# Side-chain changes at a nanobody interface with a bacterial GxxExxY protein

A phenylalanine on one strand of the target, a bacterial GxxExxY protein, lay where the CDR1 and CDR3 loops of the starting nanobody converged. To one side were helices bearing leucines, alanines and a glutamate; to the other, hydrophobic strand residues bordered by a lysine and an arginine. All structures and outcomes described here came from computation, and no affinity was measured.

Target sequence: MLESVYEEALAWELSEAGLRVERQKAVPILYKENVLATPLKLDLLLNGLVIVECKATSKYNDIFAAQCLTYLRLINLKLGIVVNFGERMVKDGFHRVVNGL

Starting nanobody sequence: QVQLVETGGGLVQAGGSLRLSCATSGFTDNAFTEGWYRQAPGKERELVASIIMGEIINYADSVKGRFTISRDNAKNTISLEMNSLKPDDTAVYYCNIFWPFYKGGNNWGQGTQVTVSS

Co-folded model of the target and the binder:
Amino acid sequence: MLESVYEEALAWELSEAGLRVERQKAVPILYKENVLATPLKLDLLLNGLVIVECKATSKYNDIFAAQCLTYLRLINLKLGIVVNFGERMVKDGFHRVVNGL
Amino acid sequence: QVQLVETGGGLVQAGGSLRLSCATSGFTDNAFTEGWYRQAPGKERELVASIIMGEIINYADSVKGRFTISRDNAKNTISLEMNSLKPDDTAVYYCNIFWPFYKGGNNWGQGTQVTVSS
Repeated sequence: MLESVYEEALAWELSEAGLRVERQKAVPILYKENVLATPLKLDLLLNGLVIVECKATSKYNDIFAAQCLTYLRLINLKLGIVVNFGERMVKDGFHRVVNGL
Repeated sequence: QVQLVETGGGLVQAGGSLRLSCATSGFTDNAFTEGWYRQAPGKERELVASIIMGEIINYADSVKGRFTISRDNAKNTISLEMNSLKPDDTAVYYCNIFWPFYKGGNNWGQGTQVTVSS
């Protein structure tokens, strides 16, 4: 059960819904006006605004939200979604992460 | 069953305003996206405005600053306030609720005609 297969299927569904979907999107990290050597790699970026991070684990771990929040702060975005394809019900695998800044 | 009912379309002169409303029923979960699309004759359906997971509002470039999307959770209504209307805004406007992999994905209303005359 490959995480990349679920990610591709999700990207297709979101694109069919009319969203602009960029897969495996490298985003430069700007720190104090310097571009850091290693870019942030996002599983999906929707409309340039929403991060989606895909997981395929037996259960959701709160560290996923903390990592996603760090990404949001690094690139100054408000909303991320952690999608765990290992959940029993599809709707239960979508976890909203909000950067309250 | 998910049901979406659009109201508020009509004929308006350029520069005018309209408010579209979409009553939603049969869907109790938060949608992944909810929003408004439009289709002009001979063109493909295009996104006008969307709300992603209740947080991020996205507008097509052609409507930014003129249109406002909102959601009233108490009334289960998705609204589109359209100001400074142009003839190019003439289209059938559709309400949409989307959840990937669940409940058939896209759920569309019947559409409401908006016609902007010069």

Residues were numbered sequentially along each chain, without an antibody numbering scheme. Each trial made one change to the template, meaning the best design up to that point.

## The CDR2 contact with the strands

Trial 1 changed nanobody isoleucine 56 to leucine and made little difference to predicted binding. Ile56 had rested against target Leu49, Val50, Lys78 and Leu79, whereas leucine reached only Leu49 and Leu79. The salt bridge from nanobody Glu55 to target Lys78 also disappeared. Either aliphatic shape appeared adequate for this largely greasy patch, and Ile56 was retained.

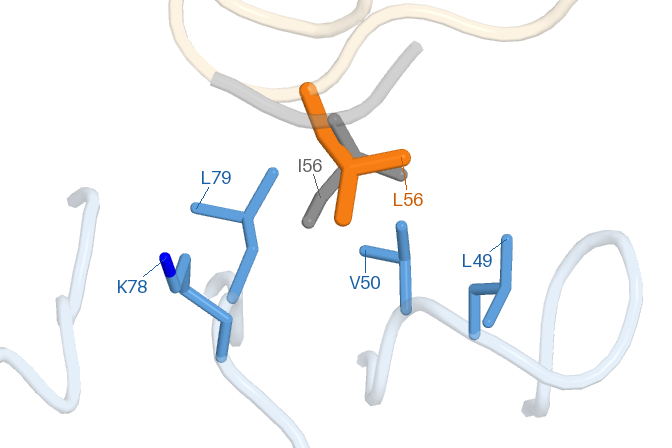
Isoleucine 56 to leucine beside target Leu49, Val50, Lys78 and Leu79, with the old side chain in gray, the new one in orange and target residues in blue. Only one of the repeated predictions is pictured each time, with dashes for its possible hydrogen bonds; the text follows the consensus of the predictions, so the two can differ.

## CDR3 along the helices

When tyrosine 102 was changed to arginine in trial 2, predicted binding improved. The tyrosine had lain against target Lys91, which the arginine only grazed. Elsewhere, nanobody Tyr37 settled against target Ala17 and nanobody Asn58 formed a hydrogen bond to target Asn47, while nanobody Phe98 lost target Leu14. An arginine beside a lysine offered no obvious attraction, so the benefit may have been indirect. Arg102 entered the template.

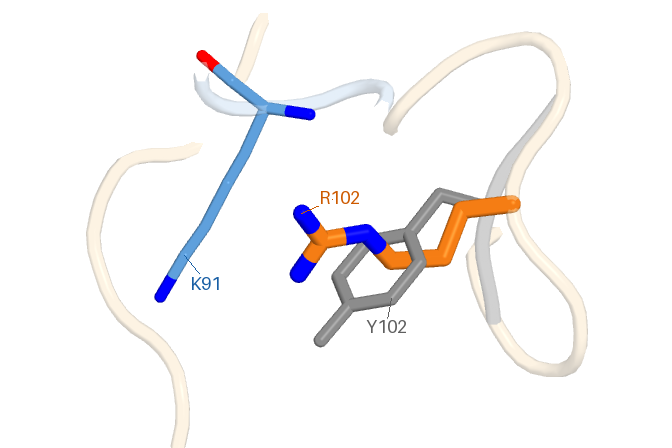
Tyrosine 102 to arginine, next to target Lys91.

In trial 3, phenylalanine 101 to tryptophan gave a nanobody predicted to bind more loosely. Phe101 had touched target Ala9, Leu10, Glu13, Phe85 and Val90. Tryptophan kept Ala9 and Val90 and reached Tyr6, but left the others, suggesting that the larger ring could not sit in the same place. Nanobody Phe98 regained target Leu14, but the Asn58 hydrogen bond and the contact of nanobody Trp99 with target Phe94 were lost. The change was discarded.

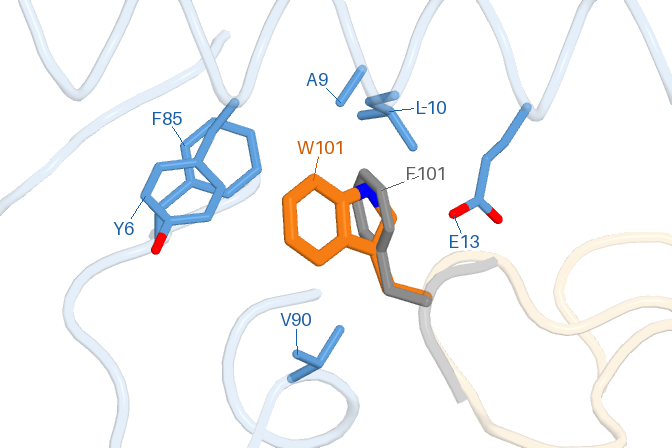
Phenylalanine 101 to tryptophan among target Tyr6, Ala9, Leu10, Glu13, Phe85 and Val90.

Trial 4, phenylalanine 101 to leucine, came out better in the prediction. Leucine gave up target Val90 but preserved the contacts with Ala9, Leu10, Glu13 and Phe85, and its backbone formed a hydrogen bond to Glu13. Neighbouring nanobody Pro100 gained contact with target Leu14. A smaller hydrophobic side chain probably let the loop settle closer to the helix. Leu101 was carried forward.

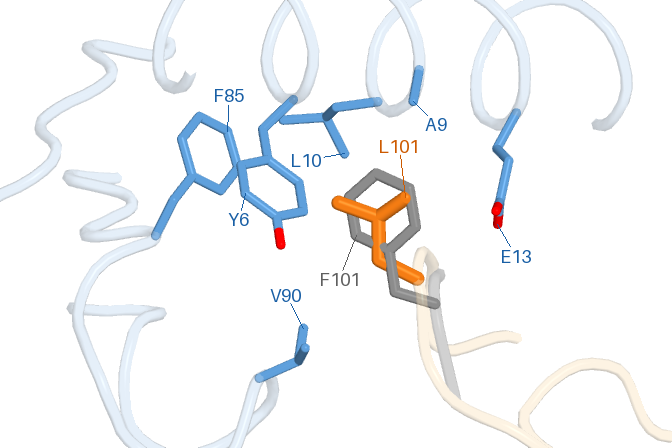
Phenylalanine 101 to leucine, with target Ala9, Leu10, Glu13, Phe85 and Val90 nearby.

Changing phenylalanine 98 to leucine in trial 5 left predicted binding essentially unchanged. The ring had lain on target Glu13 and Ala17, while leucine merely brushed these and Leu14. Nanobody Trp99 lost contact with target Lys91, and the new Leu101 stopped packing against target Glu13. The ring's contacts thus seemed to contribute little, although the template kept Phe98.

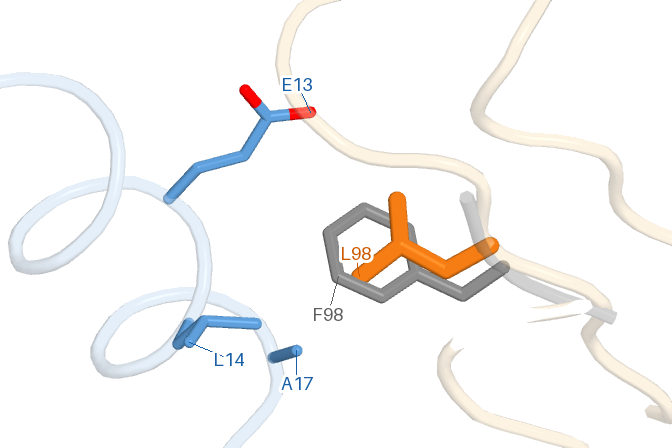
Phenylalanine 98 to leucine, facing target Glu13, Leu14 and Ala17.

## The CDR2 edge and the adjoining target loop

With asparagine 58 changed to isoleucine in trial 6, the nanobody was predicted to bind more tightly. The hydrogen bond to target Asn47 gave way to packing against the same residue. Nanobody Ile52 gained target Leu79 and Arg102 made firmer contact with target Lys91, although nanobody Leu101 no longer packed against Glu13. A hydrogen bond at an interface edge competes with water, so a compact nonpolar contact may have been worth more. Ile58 joined Leu101 and Arg102 in the template.

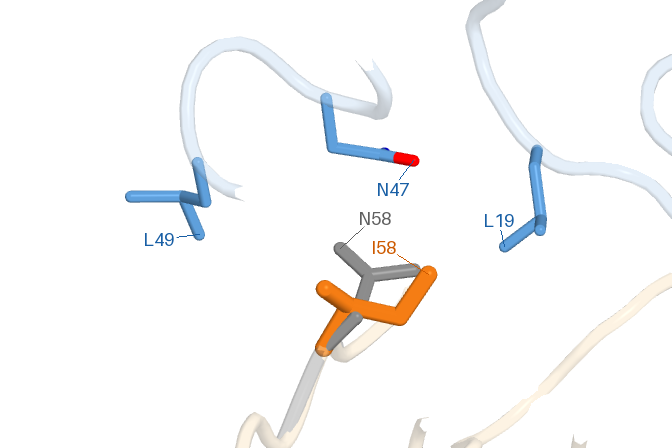
Asparagine 58 to isoleucine near target Leu19, Asn47 and Leu49.

## The helical face and its surroundings

Trial 7 repeated phenylalanine 98 to leucine on the updated template, and the prediction again showed no real difference. As before, packing on target Glu13 and Ala17 was reduced to glancing contact with those residues and Leu14. Agreement between the two backgrounds suggested that an aromatic ring was optional here. Phe98 stayed.

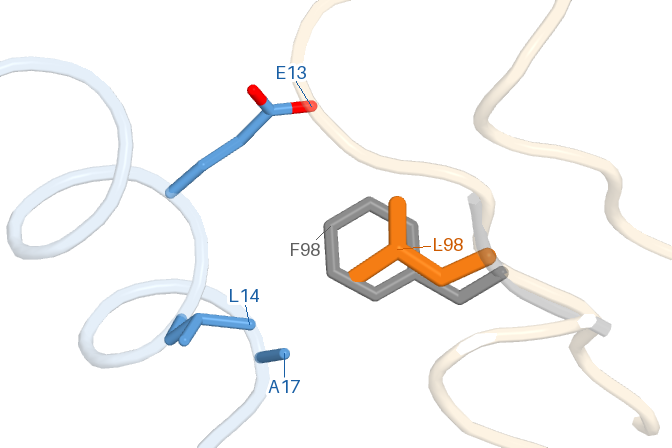
Phenylalanine 98 to leucine in the Ile58 template, beside target Glu13, Leu14 and Ala17.

When leucine 101 was changed to tyrosine in trial 8, predicted binding weakened. Tyrosine kept target Leu10, Phe85 and the backbone hydrogen bond to Glu13, and traded Ala9 for Tyr6, Val90 and Phe94. It also hydrogen-bonded to the backbone of Tyr6 and Leu10, while nanobody Pro100 lost target Leu14. These richer contacts did not account for the outcome. Since phenylalanine and tryptophan had also fared less well than leucine, ring bulk may have disturbed the seating of the loop. Leu101 was kept.

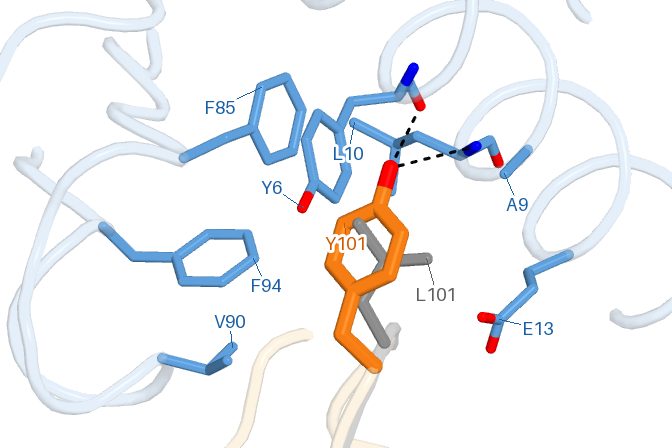
Leucine 101 to tyrosine among target Tyr6, Leu10, Glu13, Phe85, Val90 and Phe94.

In trial 9, threonine 33 to tryptophan in CDR1 was predicted to bind far more loosely. Threonine had only skimmed target Leu19, whereas tryptophan pressed against both Ala17 and Leu19. Contacts were lost in every CDR: nanobody Phe32 left target Leu46, Ile52 left target Val50, and Pro100 left target Leu14. The indole probably acted as a wedge, holding the hydrophobic centre of the interface apart. Thr33 remained.

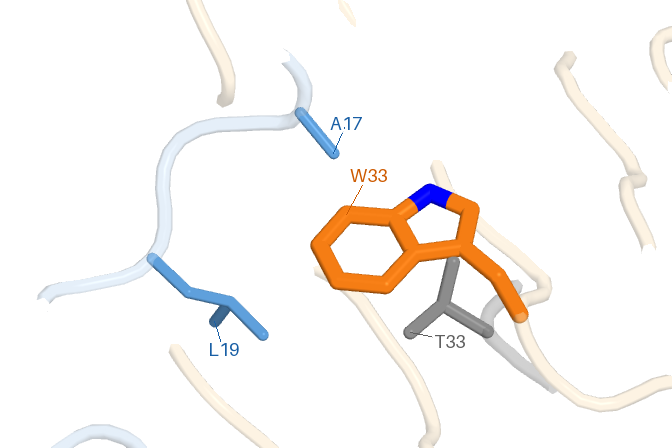
Threonine 33 to tryptophan, against target Ala17 and Leu19.

Trial 10, tryptophan 99 to phenylalanine, was about neutral in the prediction. Trp99 had touched target Lys91 and Phe94 in the starting design, but in this template neither it nor its replacement made a persistent contact. Nanobody Pro100 again lost target Leu14, so that loss alone seemed insufficient to explain the outcomes of trials 8 and 9. Trp99 was left in place.

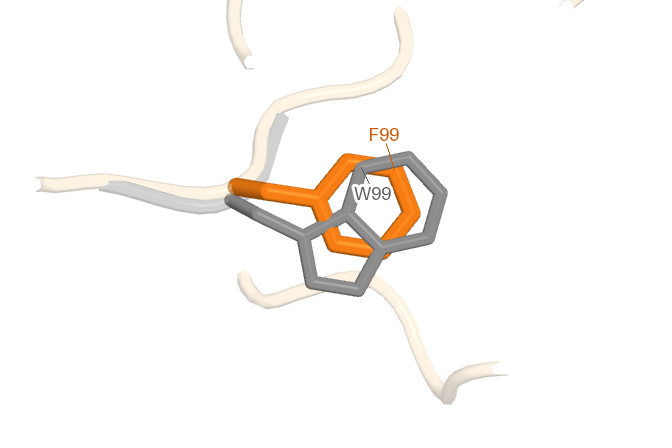
Tryptophan 99 to phenylalanine, with no target residue close enough to be drawn.

## CDR2 beside the loop and strands

Changing isoleucine 58 to tryptophan in trial 11 weakened predicted binding. Both side chains lay against target Asn47, but with tryptophan, nanobody Ile52 lost target Leu19 and Leu79, and Arg102 lost target Lys91. The large ring found no new partner and may have displaced the packing nearby. Of the residues tried here, the compact, nonpolar isoleucine fitted best and was retained.

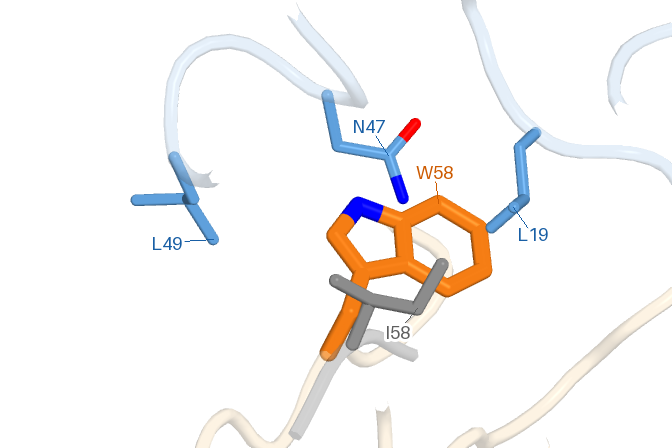
Isoleucine 58 to tryptophan near target Leu19, Asn47 and Leu49.

With glutamate 55 changed to valine in trial 12, the nanobody was expected to bind much as the template did. Glu55 had formed salt bridges with target Lys78 and Arg96 and packed against Leu79, Arg96 and Val98. Valine retained only the packing on Leu79 and Arg96. The salt bridges may have barely repaid the cost of stripping water from the charged groups. The template kept Glu55.

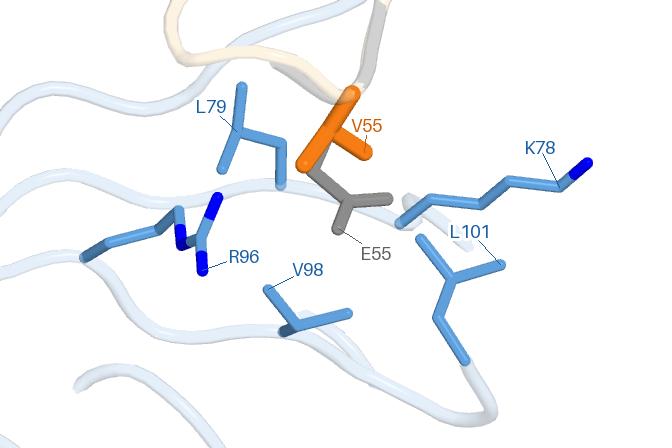
Glutamate 55 to valine beside target Lys78, Leu79, Arg96 and Val98.

## The CDR3 tip

Trial 13, leucine 101 to glutamate, came out worse in the prediction. Glutamate kept target Leu10 and the backbone hydrogen bond to Glu13, but lost Ala9 and Phe85 and brought its negative charge close to that of Glu13. Nanobody Arg102 also lost target Lys91. Repulsion and poorer hydrophobic packing were the likely causes, indicating that avoiding a ring was not sufficient at this position. Leu101 stayed.

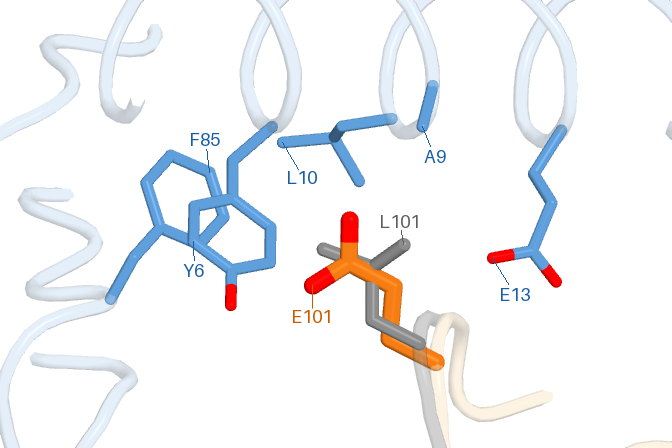
Leucine 101 to glutamate near target Ala9, Leu10, Glu13 and Phe85.

When arginine 102 was changed to leucine in trial 14, predicted binding was essentially unaltered. Leucine maintained the contact with target Lys91 and added Val90. The positive charge therefore seemed unnecessary, and the gain in trial 2 may have owed more to removing tyrosine than to introducing arginine. Arg102 was retained.

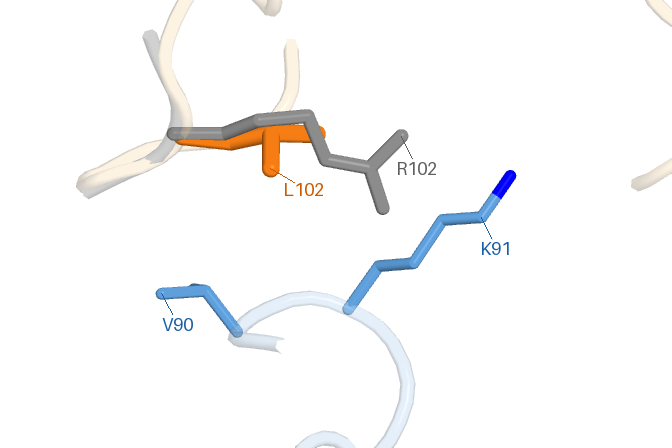
Arginine 102 to leucine, next to target Val90 and Lys91.

## CDR2 at the basic rim

In trial 15, glutamate 55 to alanine gave a nanobody predicted to bind about as well as the template. Alanine touched only target Leu79, giving up the salt bridges to Lys78 and Arg96 and the packing on Arg96 and Val98. Nanobody Ile52 also lost target Leu79. Together with the valine result, this suggested that neither charge nor length mattered much here. Glu55 remained.

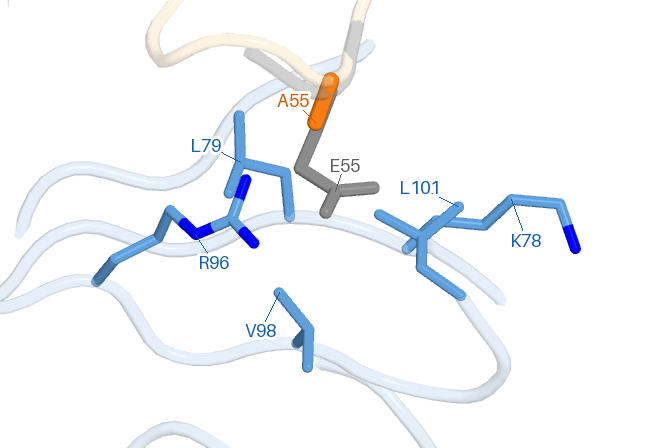
Glutamate 55 to alanine beside target Lys78, Leu79, Arg96 and Val98.

Trial 16, methionine 53 to alanine, made no appreciable difference to predicted binding. Alanine preserved the packing on target Ile81 and Arg96 and the backbone hydrogen bond to Arg96, so the rest of the methionine side chain appeared dispensable. Other contacts shifted in both directions. Nanobody Phe27, Asn30 and Leu101 gained target Lys91, Phe94 and Glu13, respectively, while Ile52 lost target Leu79 and Pro100 lost target Phe94. Met53 was kept.

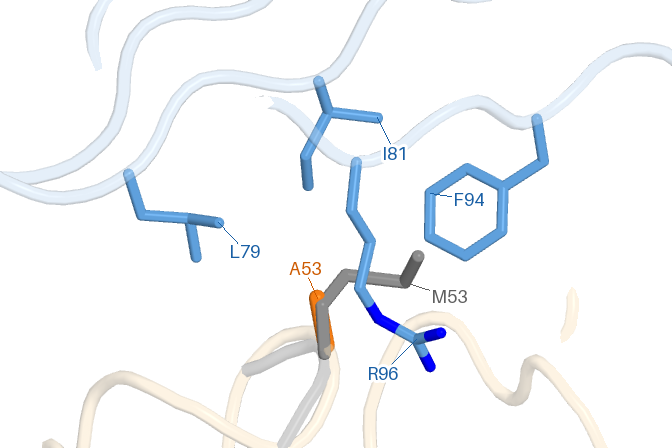
Methionine 53 to alanine near target Leu79, Ile81, Phe94 and Arg96.

## The resulting interface

The best design was the template established in trial 6, combining tyrosine 102 to arginine, phenylalanine 101 to leucine and asparagine 58 to isoleucine. Its interface was modelled with confidence, and it was predicted to bind far better than the starting nanobody.

Final nanobody sequence: QVQLVETGGGLVQAGGSLRLSCATSGFTDNAFTEGWYRQAPGKERELVASIIMGEIIIYADSVKGRFTISRDNAKNTISLEMNSLKPDDTAVYYCNIFWPLRKGGNNWGQGTQVTVSS

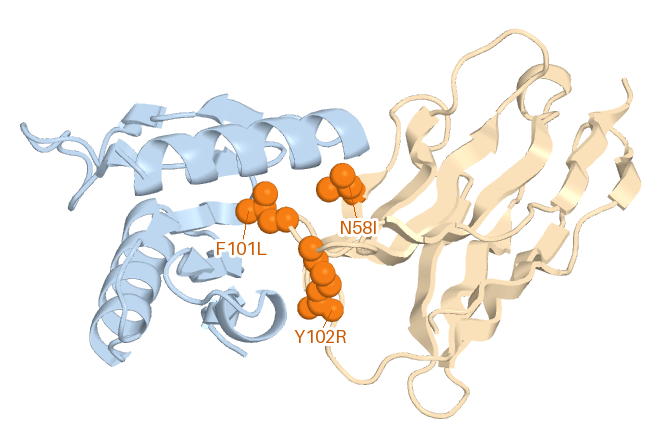
The whole final complex, with the target in pale blue, the nanobody in pale orange and the side chains that differ from the start as orange spheres.

## What the predictions favored

The modelled interface had a hydrophobic centre. Nanobody Phe32 covered target Leu14, Leu46, Ile81 and Phe94; Ile52 covered target Leu19, Val50 and Leu79; and Pro100 covered target Leu10, Leu14 and Phe94. Nanobody Tyr37 hydrogen-bonded to the backbone of target Ala17. These nanobody positions were never varied, so their importance was inferred from contacts alone.

Around that centre, the predictions favored moderately sized aliphatic side chains: leucine at nanobody position 101, against target Ala9, Leu10 and Phe85, and isoleucine at 58, against target Asn47. Position 102 did better with arginine than with tyrosine, and leucine served about as well as arginine. Positions 53, 55, 56, 98 and 99 tolerated the replacements tried, even where salt bridges were lost.

The predictions disfavored aromatic rings at 101, a negative charge there beside target Glu13, and tryptophan at 58. Most strongly, they favored the small threonine over tryptophan at 33, where added bulk came at the expense of the central hydrophobic packing.